Substitutions in a minibinder against Weissella arsenate reductase

Target, arsenate reductase from Weissella: MKHQDGLELYVVGTRKQRKVSKQVADFLQQHHLTYRLIQVKQAFPMSFSEFCEVLAWTNKATRDKEILALTMSEQQHRLFSQPNKVTGPIIVQWRDNEIVKAKFGIVDLEMFISKDERHRHLCSALDELQRADMREYATTNHEKAVVRSQNCGW

Starting minibinder: SNALERAVYELTQHASNSPTSEAIDIIFEIWDLMDDLEEEGDDSKSSKEKAARIRALAEELIRALQ

In silico complex, binder last:
């Protein structure tokens, strides 16, 4: 199957699961990451082999006790055929039609943000604070400029 | 209902490629309402109200894409 490079957010499951998926989407928006949003209802838009590679990124792809009692191979097939049994959401990073990394749920999403991108965002925020200070009357805002710079410094 | 479902599916698929924050809010509400319609069937007052809400959200999504 041919995959476009970039991030895909797979939204699986019921309304409760979509609520978690919305939180992940909000994180991606907050950090200005480009991605494709994909609702998974009947089937994952990937091969079984690709799906098994995604599953290797987690120890907890399902909470269904009947599926957890099966062998690993049986679990892989059941989850591929029954997407509503997968605990999502899933972020997959594609490059050259291969999986670079994947993540289940909401934990550790910062793995998708480059160190340089985080640094550039911080520098841009500091530049904006400095420009705002230059617009304000200098004598009354010196302490504000120092505080604003320190707020971006964390 | 079938025509609405197909039109909404196609619209949300287009909007889901690099969506804006506004589009995400709309898309997730549409998906939740569509699930509710699948569970309730077509004849209830509640189902008709949800279908009307979905149409309004779809119009809002179209405007957000422009």
């Amino acid at each position: 199957m041919k995959h476009q490079d970039g991030l895909e957010l797979y939204v699986v499951g019921t309304r409760k699961q979509r609520k978690v998926s919305k939180q992940v989407a909000d994180f991606l928006q907050q950090h200005h990451l480009t991605y494709r949003l994909i609702q998974v209802k009947q089937a994952f838009p990937m091969s079984f082999s690709e799906f098994c590679e995604v599953l290797a990124w987690t120890n907890k792809a399902t909470r269904d006790k009947e599926i957890l009692a099966l062998t690993m191979s049986e679990q892989q097939h059941r989850l591929f055929s029954q997407p509503n049994k997968v605990t999502g959401p899933i972020i997959v990073q594609w490059r050259d039609n291969e999986i670079v990394k994947a993540k289940f749920g909401i934990v550790d999403l910062e793995m998708f943000i480059s160190k340089d991108e985080r640094h550039r965002h911080l520098c841009s925020a500091l530049d904006e604070l400095q420009r705002a200070d230059m617009r304000e009357y200098a004598t009354t805002n010196h302490e504000k400029a120092v505080v604003r710079s320190q707020n971006c410094g964390w | 209902s079938n025509a609405l479902e197909r039109a909404v599916y196609e619209l949300t698929q287009h909007a889901s490629n690099s969506p804006t924050s506004e589009a995400i809010d709309i898309i997730f509400e549409i998906w939740d309402l569509m699930d509710d319609l699948e569970e309730e069937g077509d004849d209830s007052k509640s189902s008709k109200e949800k279908a009307a809400r979905i149409r309004a959200l779809a119009e809002e999504l179209i405007r957000a894409l422009q």

All structures and effects on binding described here are computed, not measured.

Round 1 gives the binder glutamine in place of Phe28, asparagine in place of Trp31 and phenylalanine in place of Asp35, all in its second helix. Phe28 lies against the target's Val11, Arg18, Ser21, Lys22 and Leu37. Trp31 contacts target Val11, Arg18 and Leu37 and hydrogen-bonds to Gln39, while Asp35 forms a salt bridge with Arg18. Predicted binding is greatly reduced relative to the parent sequence, the best design so far. No reliable binding mode emerges. Losing both aromatic rings probably strips away much of the buried surface, though the substitutions cannot be judged separately.

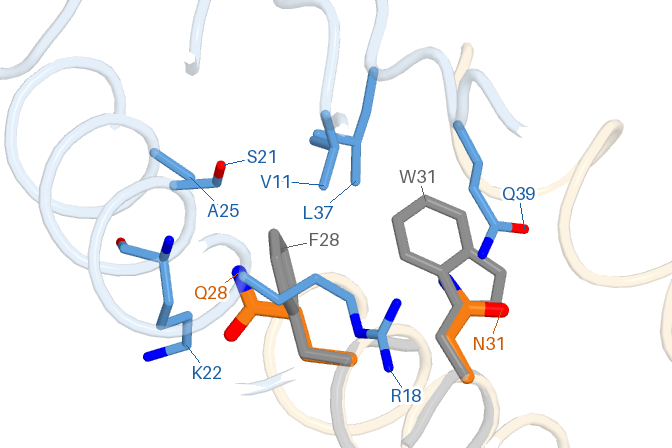
Glutamine in place of Phe28 and asparagine in place of Trp31, overlaid on the parent's pose near target Val11, Arg18 and Leu37, with old side chains gray, new ones orange and target residues blue. Each close-up shows one of several predicted models, with close polar atoms joined by dashes; the text counts only contacts that most of the models share.

Round 2 tests tyrosine in place of Asp25, a second-helix residue that pairs with target Lys22 but sits near the like-charged target Asp26. The variant underperforms badly in silico. Tyrosine rests against Lys22 without offering it a countercharge, and binder Ile24 loses touch with that lysine. The salt bridge appears to be worth more than relief from the nearby repulsion.

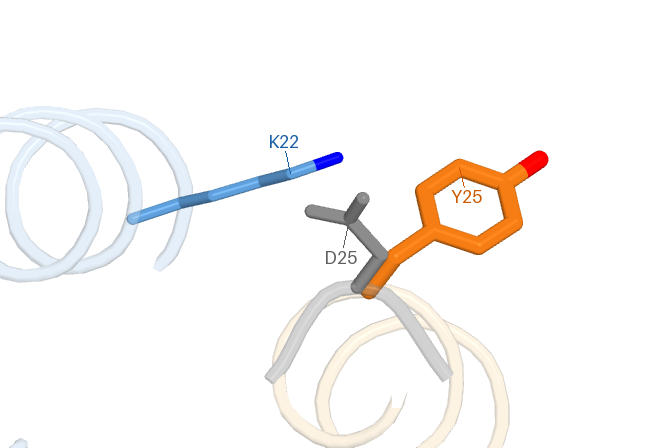
Tyrosine in place of Asp25, beside target Lys22.

Round 3 combines glycine in place of Asn17, tryptophan in place of Ile24 and glutamate in place of Asp25. Asn17, in the first helix, contacts target Arg36; Ile24 meets target Lys22, Ala25 and Gln29; and Asp25 pairs with Lys22. Predicted binding is reduced. Trp24 reaches target Arg18 and Ser21, and Glu25 switches its salt bridge to Arg18. Binder Phe28 loses target Ser21 and Lys22, and Trp31 loses Val11, so the bulky new ring may be displacing the existing ones.

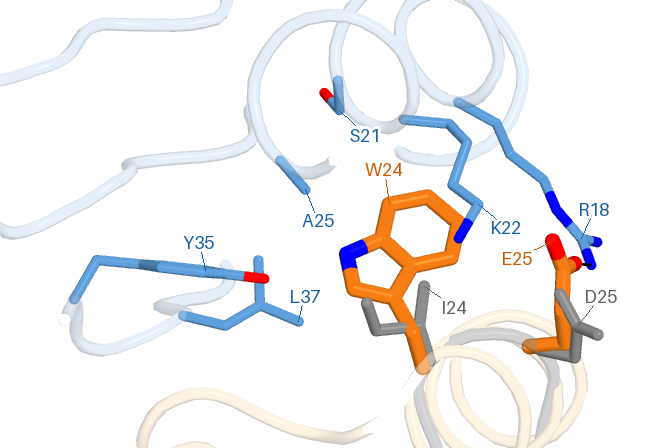
Tryptophan in place of Ile24 and glutamate in place of Asp25 near target Arg18, Ser21 and Lys22, with the old binder overlaid on the new pose.

Round 4 introduces glutamine in place of Asn17, histidine in place of Ser18 and valine in place of Pro19. Asn17 contacts target Arg36. In the following loop, Ser18 makes a backbone-to-backbone hydrogen bond with target Tyr35, and Pro19 lies against Tyr35 while its backbone bonds to target Gln29. The set is predicted to impair binding severely, and the complex cannot be modelled with confidence. Proline restricts backbone motion, so its removal may loosen the loop.

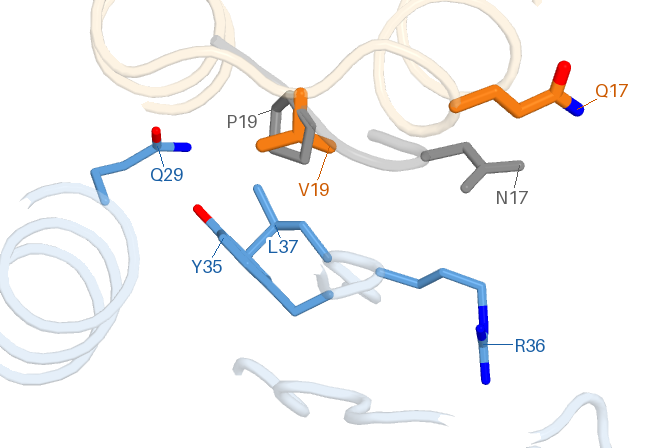
Valine in place of Pro19 and glutamine in place of Asn17, overlaid on the parent's pose near target Gln29, Tyr35 and Arg36.

Round 5 brings aspartate in place of Tyr9, a first-helix residue with no lasting target contact, and serine in place of Thr20, a loop residue that grazes target Gln29. Predicted binding is improved, and this becomes the parent sequence. Asp9 forms a salt bridge with target Lys41, as does binder Glu5, while Ser20 stays marginal. Charge pairing is the likelier explanation, although neither substitution is tested alone.

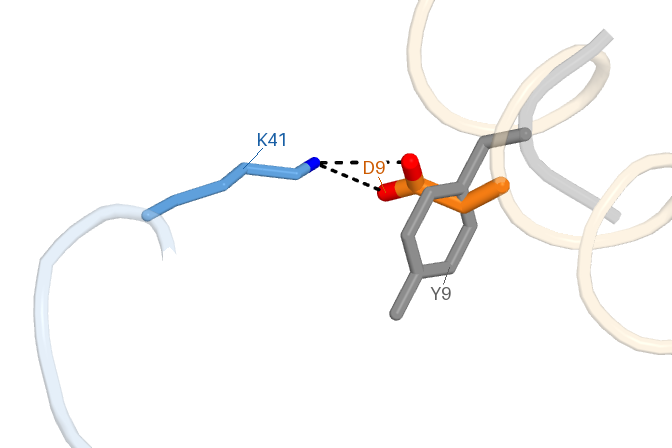
Aspartate in place of Tyr9, beside target Lys41.

Round 6 tries arginine in place of Ile27, which faces target Leu37 from the second helix. The variant falls far behind the parent in silico and has no dependable docked structure. A long, charged side chain is presumably costly to bury against leucine.

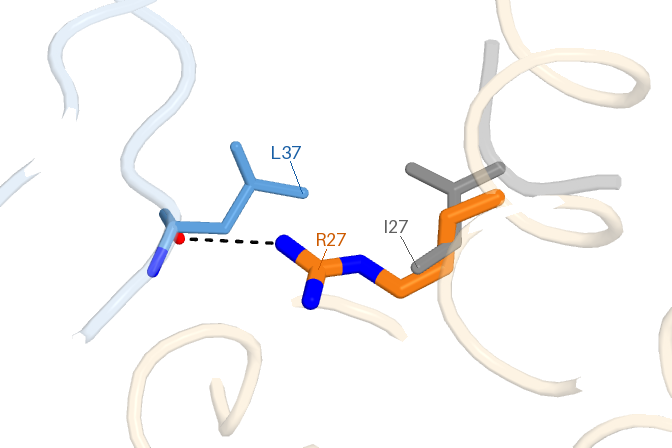
Arginine in place of Ile27, with target Leu37.

Round 7 makes three substitutions: glutamate in place of Gln13, glycine in place of Ser16 and histidine in place of Ser18. Gln13 has no persistent target contact. Ser16, late in the first helix, touches target Leu37 and hydrogen-bonds to its backbone, and Ser18 bonds to the backbone of target Tyr35. The variant outperforms the parent in silico and replaces it. Gly16 keeps the backbone-to-backbone bond with Leu37, His18 only brushes target Thr34 and Tyr35, and Glu13 stays clear of the target. These contacts do not explain the gain.

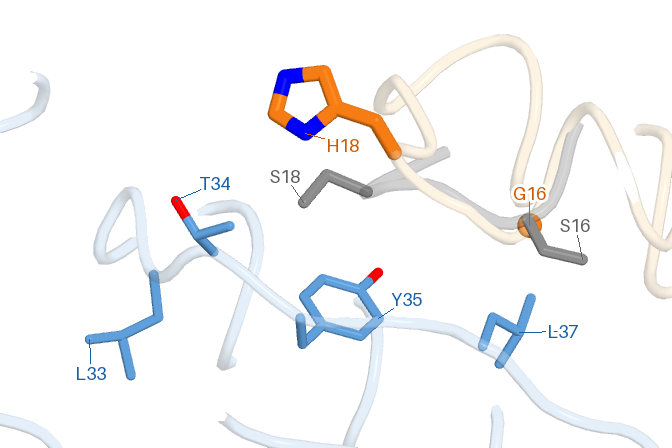
Histidine in place of Ser18 and glycine in place of Ser16, near target Thr34, Tyr35 and Leu37.

Round 8 puts leucine in place of both Ile27 and Phe28. Ile27 touches target Leu37, and Phe28 spans target Val11, Arg18, Ser21, Lys22 and Leu37. Together they are predicted to impair binding. Leu27 makes no steady contact, and Leu28 keeps only Arg18 and Lys22. Binder Pro19 and Ile24 now meet Leu37, apparently without making up the loss. Shape and reach seem to matter here as well as hydrophobicity.

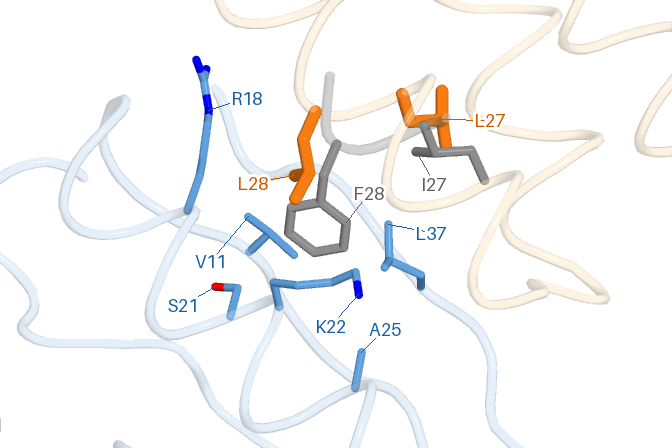
Leucine in place of Phe28 and Ile27, near target Val11, Arg18, Lys22 and Leu37.

Round 9 reverses a first-helix charge with arginine in place of Glu5, a salt-bridge partner of target Lys41. Predicted binding is essentially unchanged, and the parent is kept. Arg5 hardly meets the lysine. The lost pairing may be dispensable because binder Asp9 is still available.

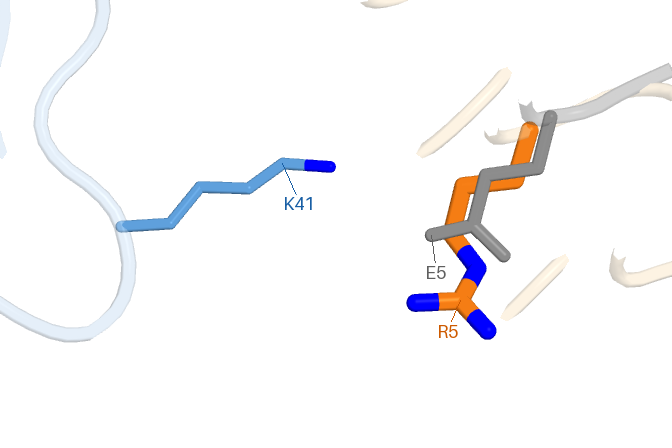
Arginine in place of Glu5, near target Lys41.

Round 10 tests glutamine in place of Asn17 and alanine in place of both Ser21 and Ile24. Asn17 skims target Tyr35 and Arg36, binder Ser21 skims target Gln29, and Ile24 rests on target Lys22, Ala25 and Gln29. The variant performs about as well as the parent in silico and is not adopted. Gln17 settles against Arg36 and Ala21 against Gln29, while Ala24 makes only glancing contacts. Either Ile24 contributes little or the new contacts offset its loss.

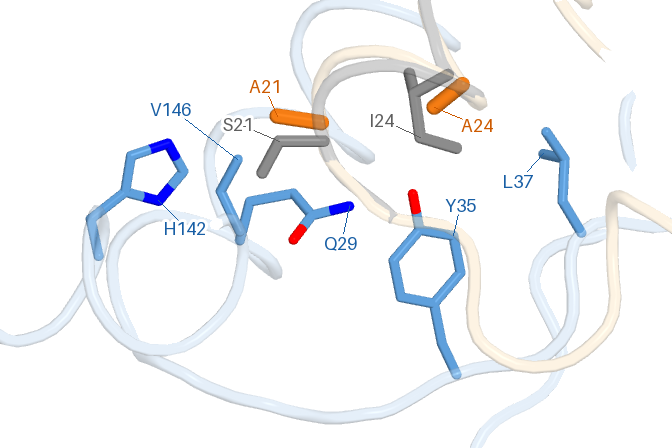
Alanine in place of Ile24 and Ser21 near target Gln29, Tyr35 and Leu37, with the old binder overlaid on the new pose.

Round 11 involves two loop positions, with phenylalanine in place of His18, which lightly touches target Thr34 and Tyr35, and proline in place of Asp42, which has no steady contact. Predicted binding stays level, so the parent stands. Phe18 lies along target Thr34, Tyr35 and Arg36 and makes a backbone bond with Tyr35, while Pro42 remains off the interface. Added contact at this edge does not necessarily pay.

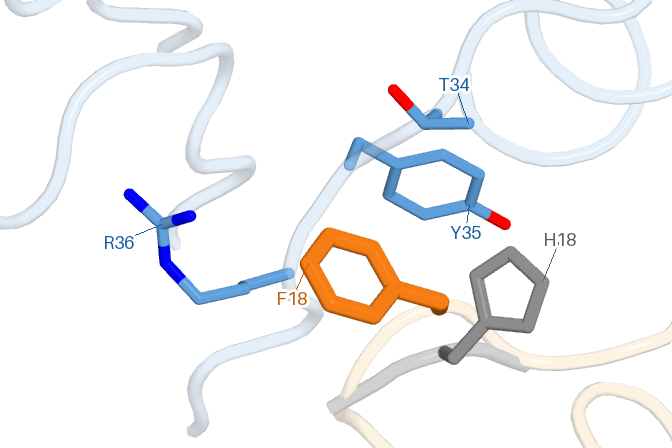
Phenylalanine in place of His18, beside target Thr34, Tyr35 and Arg36.

Round 12 places asparagine in place of Asp32. This second-helix aspartate contacts target Arg15, bonds to it through the backbone and forms a salt bridge with target Arg18. The substitution is predicted to improve binding and is carried forward. Asn32 stays against Arg15 and hydrogen-bonds to Arg18, and the backbone of binder Trp31 gains a bond to Arg18 too. With binder Asp35 already supplying a countercharge, a neutral amide may let that arginine sit more favorably.

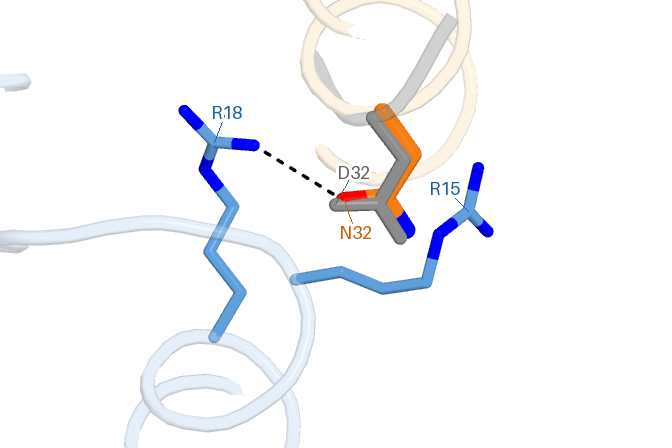
Asparagine in place of Asp32, with target Arg15 and Arg18.

Round 13 pairs tryptophan in place of Asn17 with glutamate in place of Trp31. Asn17 only grazes target Tyr35 and Arg36, whereas Trp31 covers target Val11, Arg18, Leu37 and Gln39, with hydrogen bonds to Arg18 and Gln39. Predicted binding drops sharply, leaving no trustworthy arrangement of the chains. Putting a charge where a large ring covered nonpolar surface is the likely cause, though Trp17 may contribute.

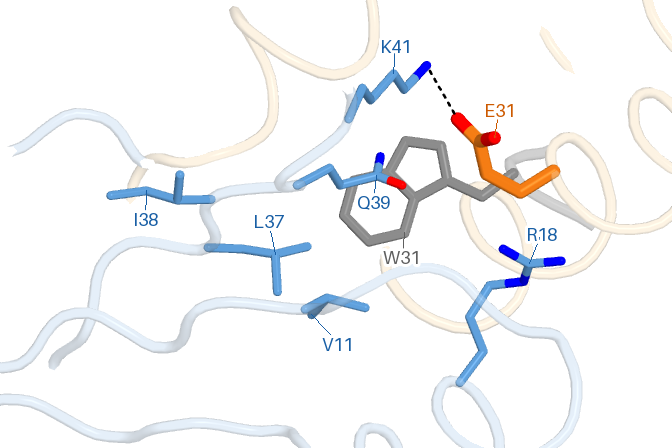
Glutamate in place of Trp31, near target Val11, Arg18, Leu37 and Gln39.

Round 14 has proline in place of binder Ser21, which skims target Gln29, and aspartate in place of Asn32, which contacts target Arg15 and bonds to Arg18. This variant underperforms in silico. Pro21 sits against Gln29 and Asp32 regains its salt bridge with Arg18, but the bond from the Trp31 backbone to that arginine disappears. Undoing round 12 could account for the loss, leaving the proline's effect uncertain.

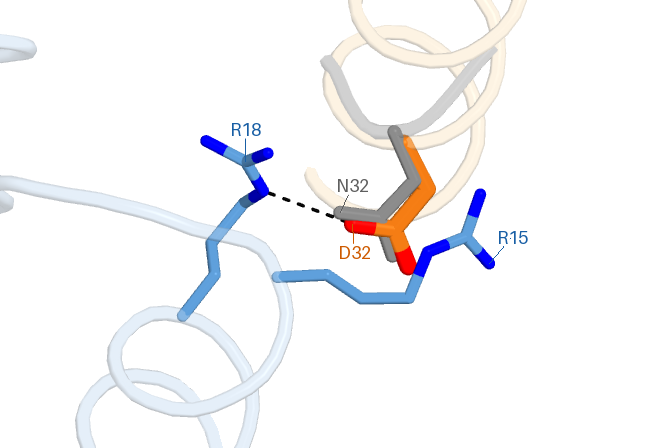
Aspartate in place of Asn32, with target Arg15 and Arg18.

Round 15 tries tyrosine in place of Pro19, the loop residue that meets target Tyr35 and Gln29. Predicted binding is much reduced, and no convincing complex forms in the model. Valine here was part of a similar loss in round 4, which suggests that proline's compact ring and constrained backbone hold the loop in a suitable shape.

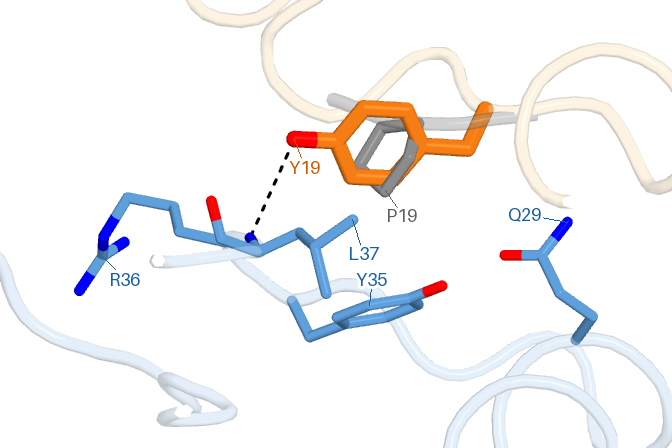
Tyrosine in place of Pro19, near target Gln29, Tyr35, Arg36 and Leu37.

Round 16 combines isoleucine in place of Leu11, proline in place of Ser21 and aspartate in place of Asn32. Leu11, in the first helix, has no steady target contact, Ser21 is just within reach of target Gln29, and Asn32 engages target Arg15 and Arg18. The combination is predicted to impair binding. Ile11 stays off the interface and Pro21 meets Gln29. Asp32 forms salt bridges with both arginines, yet the Trp31 backbone bond is again lost, so extra charge pairing here seems a poor trade.

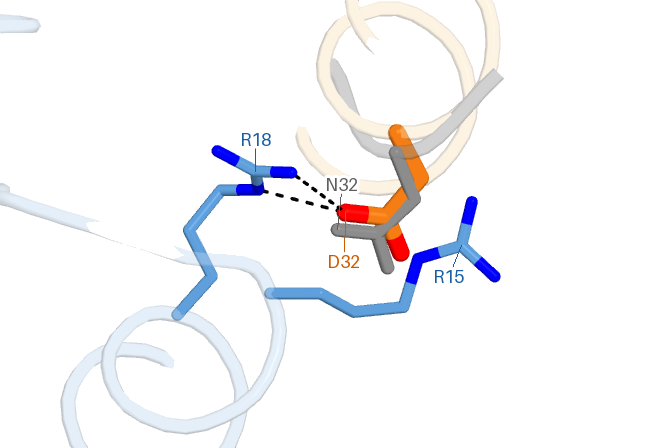
Aspartate in place of Asn32, beside target Arg15 and Arg18.

Round 17 uses alanine in place of Ser21, at the fringe of target Gln29, and glutamate in place of Asp35, a partner of target Arg18. Predicted binding is about the same, and the parent is retained. Ala21 remains peripheral. Glu35 keeps the salt bridge and also reaches target Thr14 and the Arg15 backbone, while binder Trp31 loses its backbone bond to Arg18. Gains and losses may cancel.

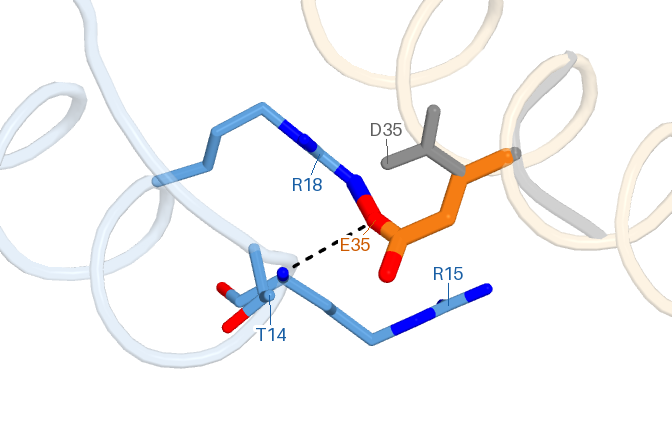
Glutamate in place of Asp35, with target Thr14, Arg15 and Arg18.

Round 18 introduces valine in place of Ser21, leucine in place of Ile24 and histidine in place of Phe28. Ser21 brushes target Gln29, Ile24 contacts target Lys22, Ala25 and Gln29, and Phe28 fills the patch around target Val11 and Leu37. The variant underperforms by a wide margin in silico. Val21 meets Gln29 and Leu24 keeps Lys22 and Ala25, but His28 retains only Lys22. The smaller, more polar ring is the main suspect, in keeping with the other variants lacking Phe28.

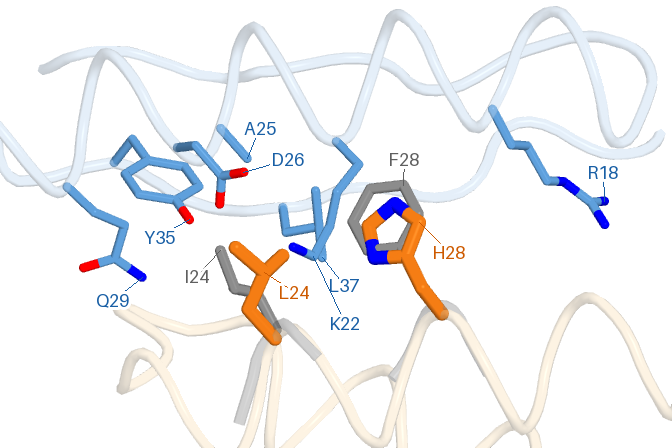
Histidine in place of Phe28 and leucine in place of Ile24, near target Arg18, Lys22, Ala25 and Leu37.

Round 19 isolates glutamine in place of Asn17, which lightly touches target Tyr35 and Arg36. Predicted binding is effectively unchanged, and the parent stays. Gln17 makes the same faint contacts, so amide length seems to matter little here.

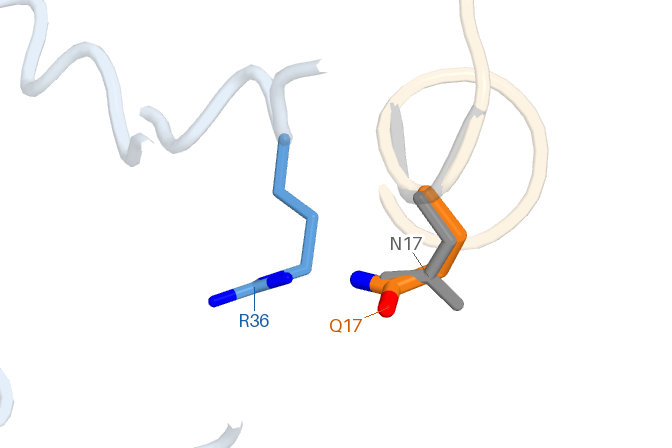
Glutamine in place of Asn17, beside target Arg36.

The best design is the one from round 12, which far outperforms the start in silico and has a confidently modelled interface. It carries Asp9, Glu13, Gly16, His18, Ser20 and Asn32.

Final minibinder: SNALERAVDELTEHAGNHPSSEAIDIIFEIWNLMDDLEEEGDDSKSSKEKAARIRALAEELIRALQ

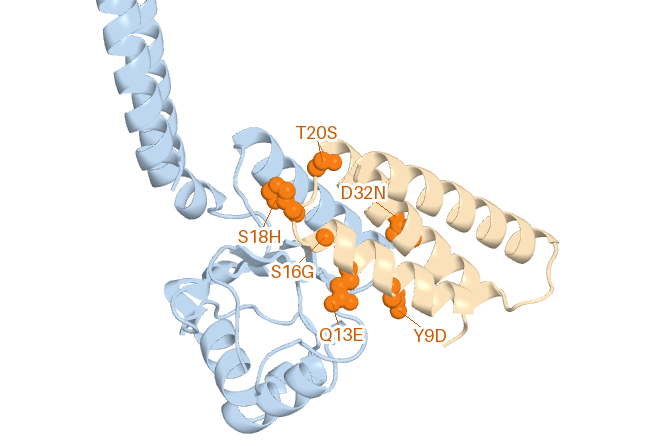
The whole final complex, with the target pale blue, the binder pale orange and side chains that differ from the start shown as orange spheres.

The predictions favor a binder whose Phe28 and Trp31 cover the target surface around Val11, Arg18 and Leu37, with Ile27 alongside Leu37. Every variant that makes these aromatics smaller or more polar loses predicted binding, although always alongside other substitutions. Binder Pro19 should stay against target Tyr35, and position 16 bonds to the Leu37 backbone without needing a side chain.

Around this core, the predictions favor acids facing the target's basic residues: binder Asp25 at Lys22, Asp9 at Lys41, and aspartate or glutamate at 35 for Arg18. Binder Asp36 pairs with target Arg15 but is untested. Position 32 is the exception, where neutral asparagine does better than aspartate. Binder positions 5, 17, 18 and 21 accept some variation. The changes to avoid are arginine at 27, tyrosine at 19 or 25, loss of either central aromatic ring and, less certainly, a bulky ring at 24.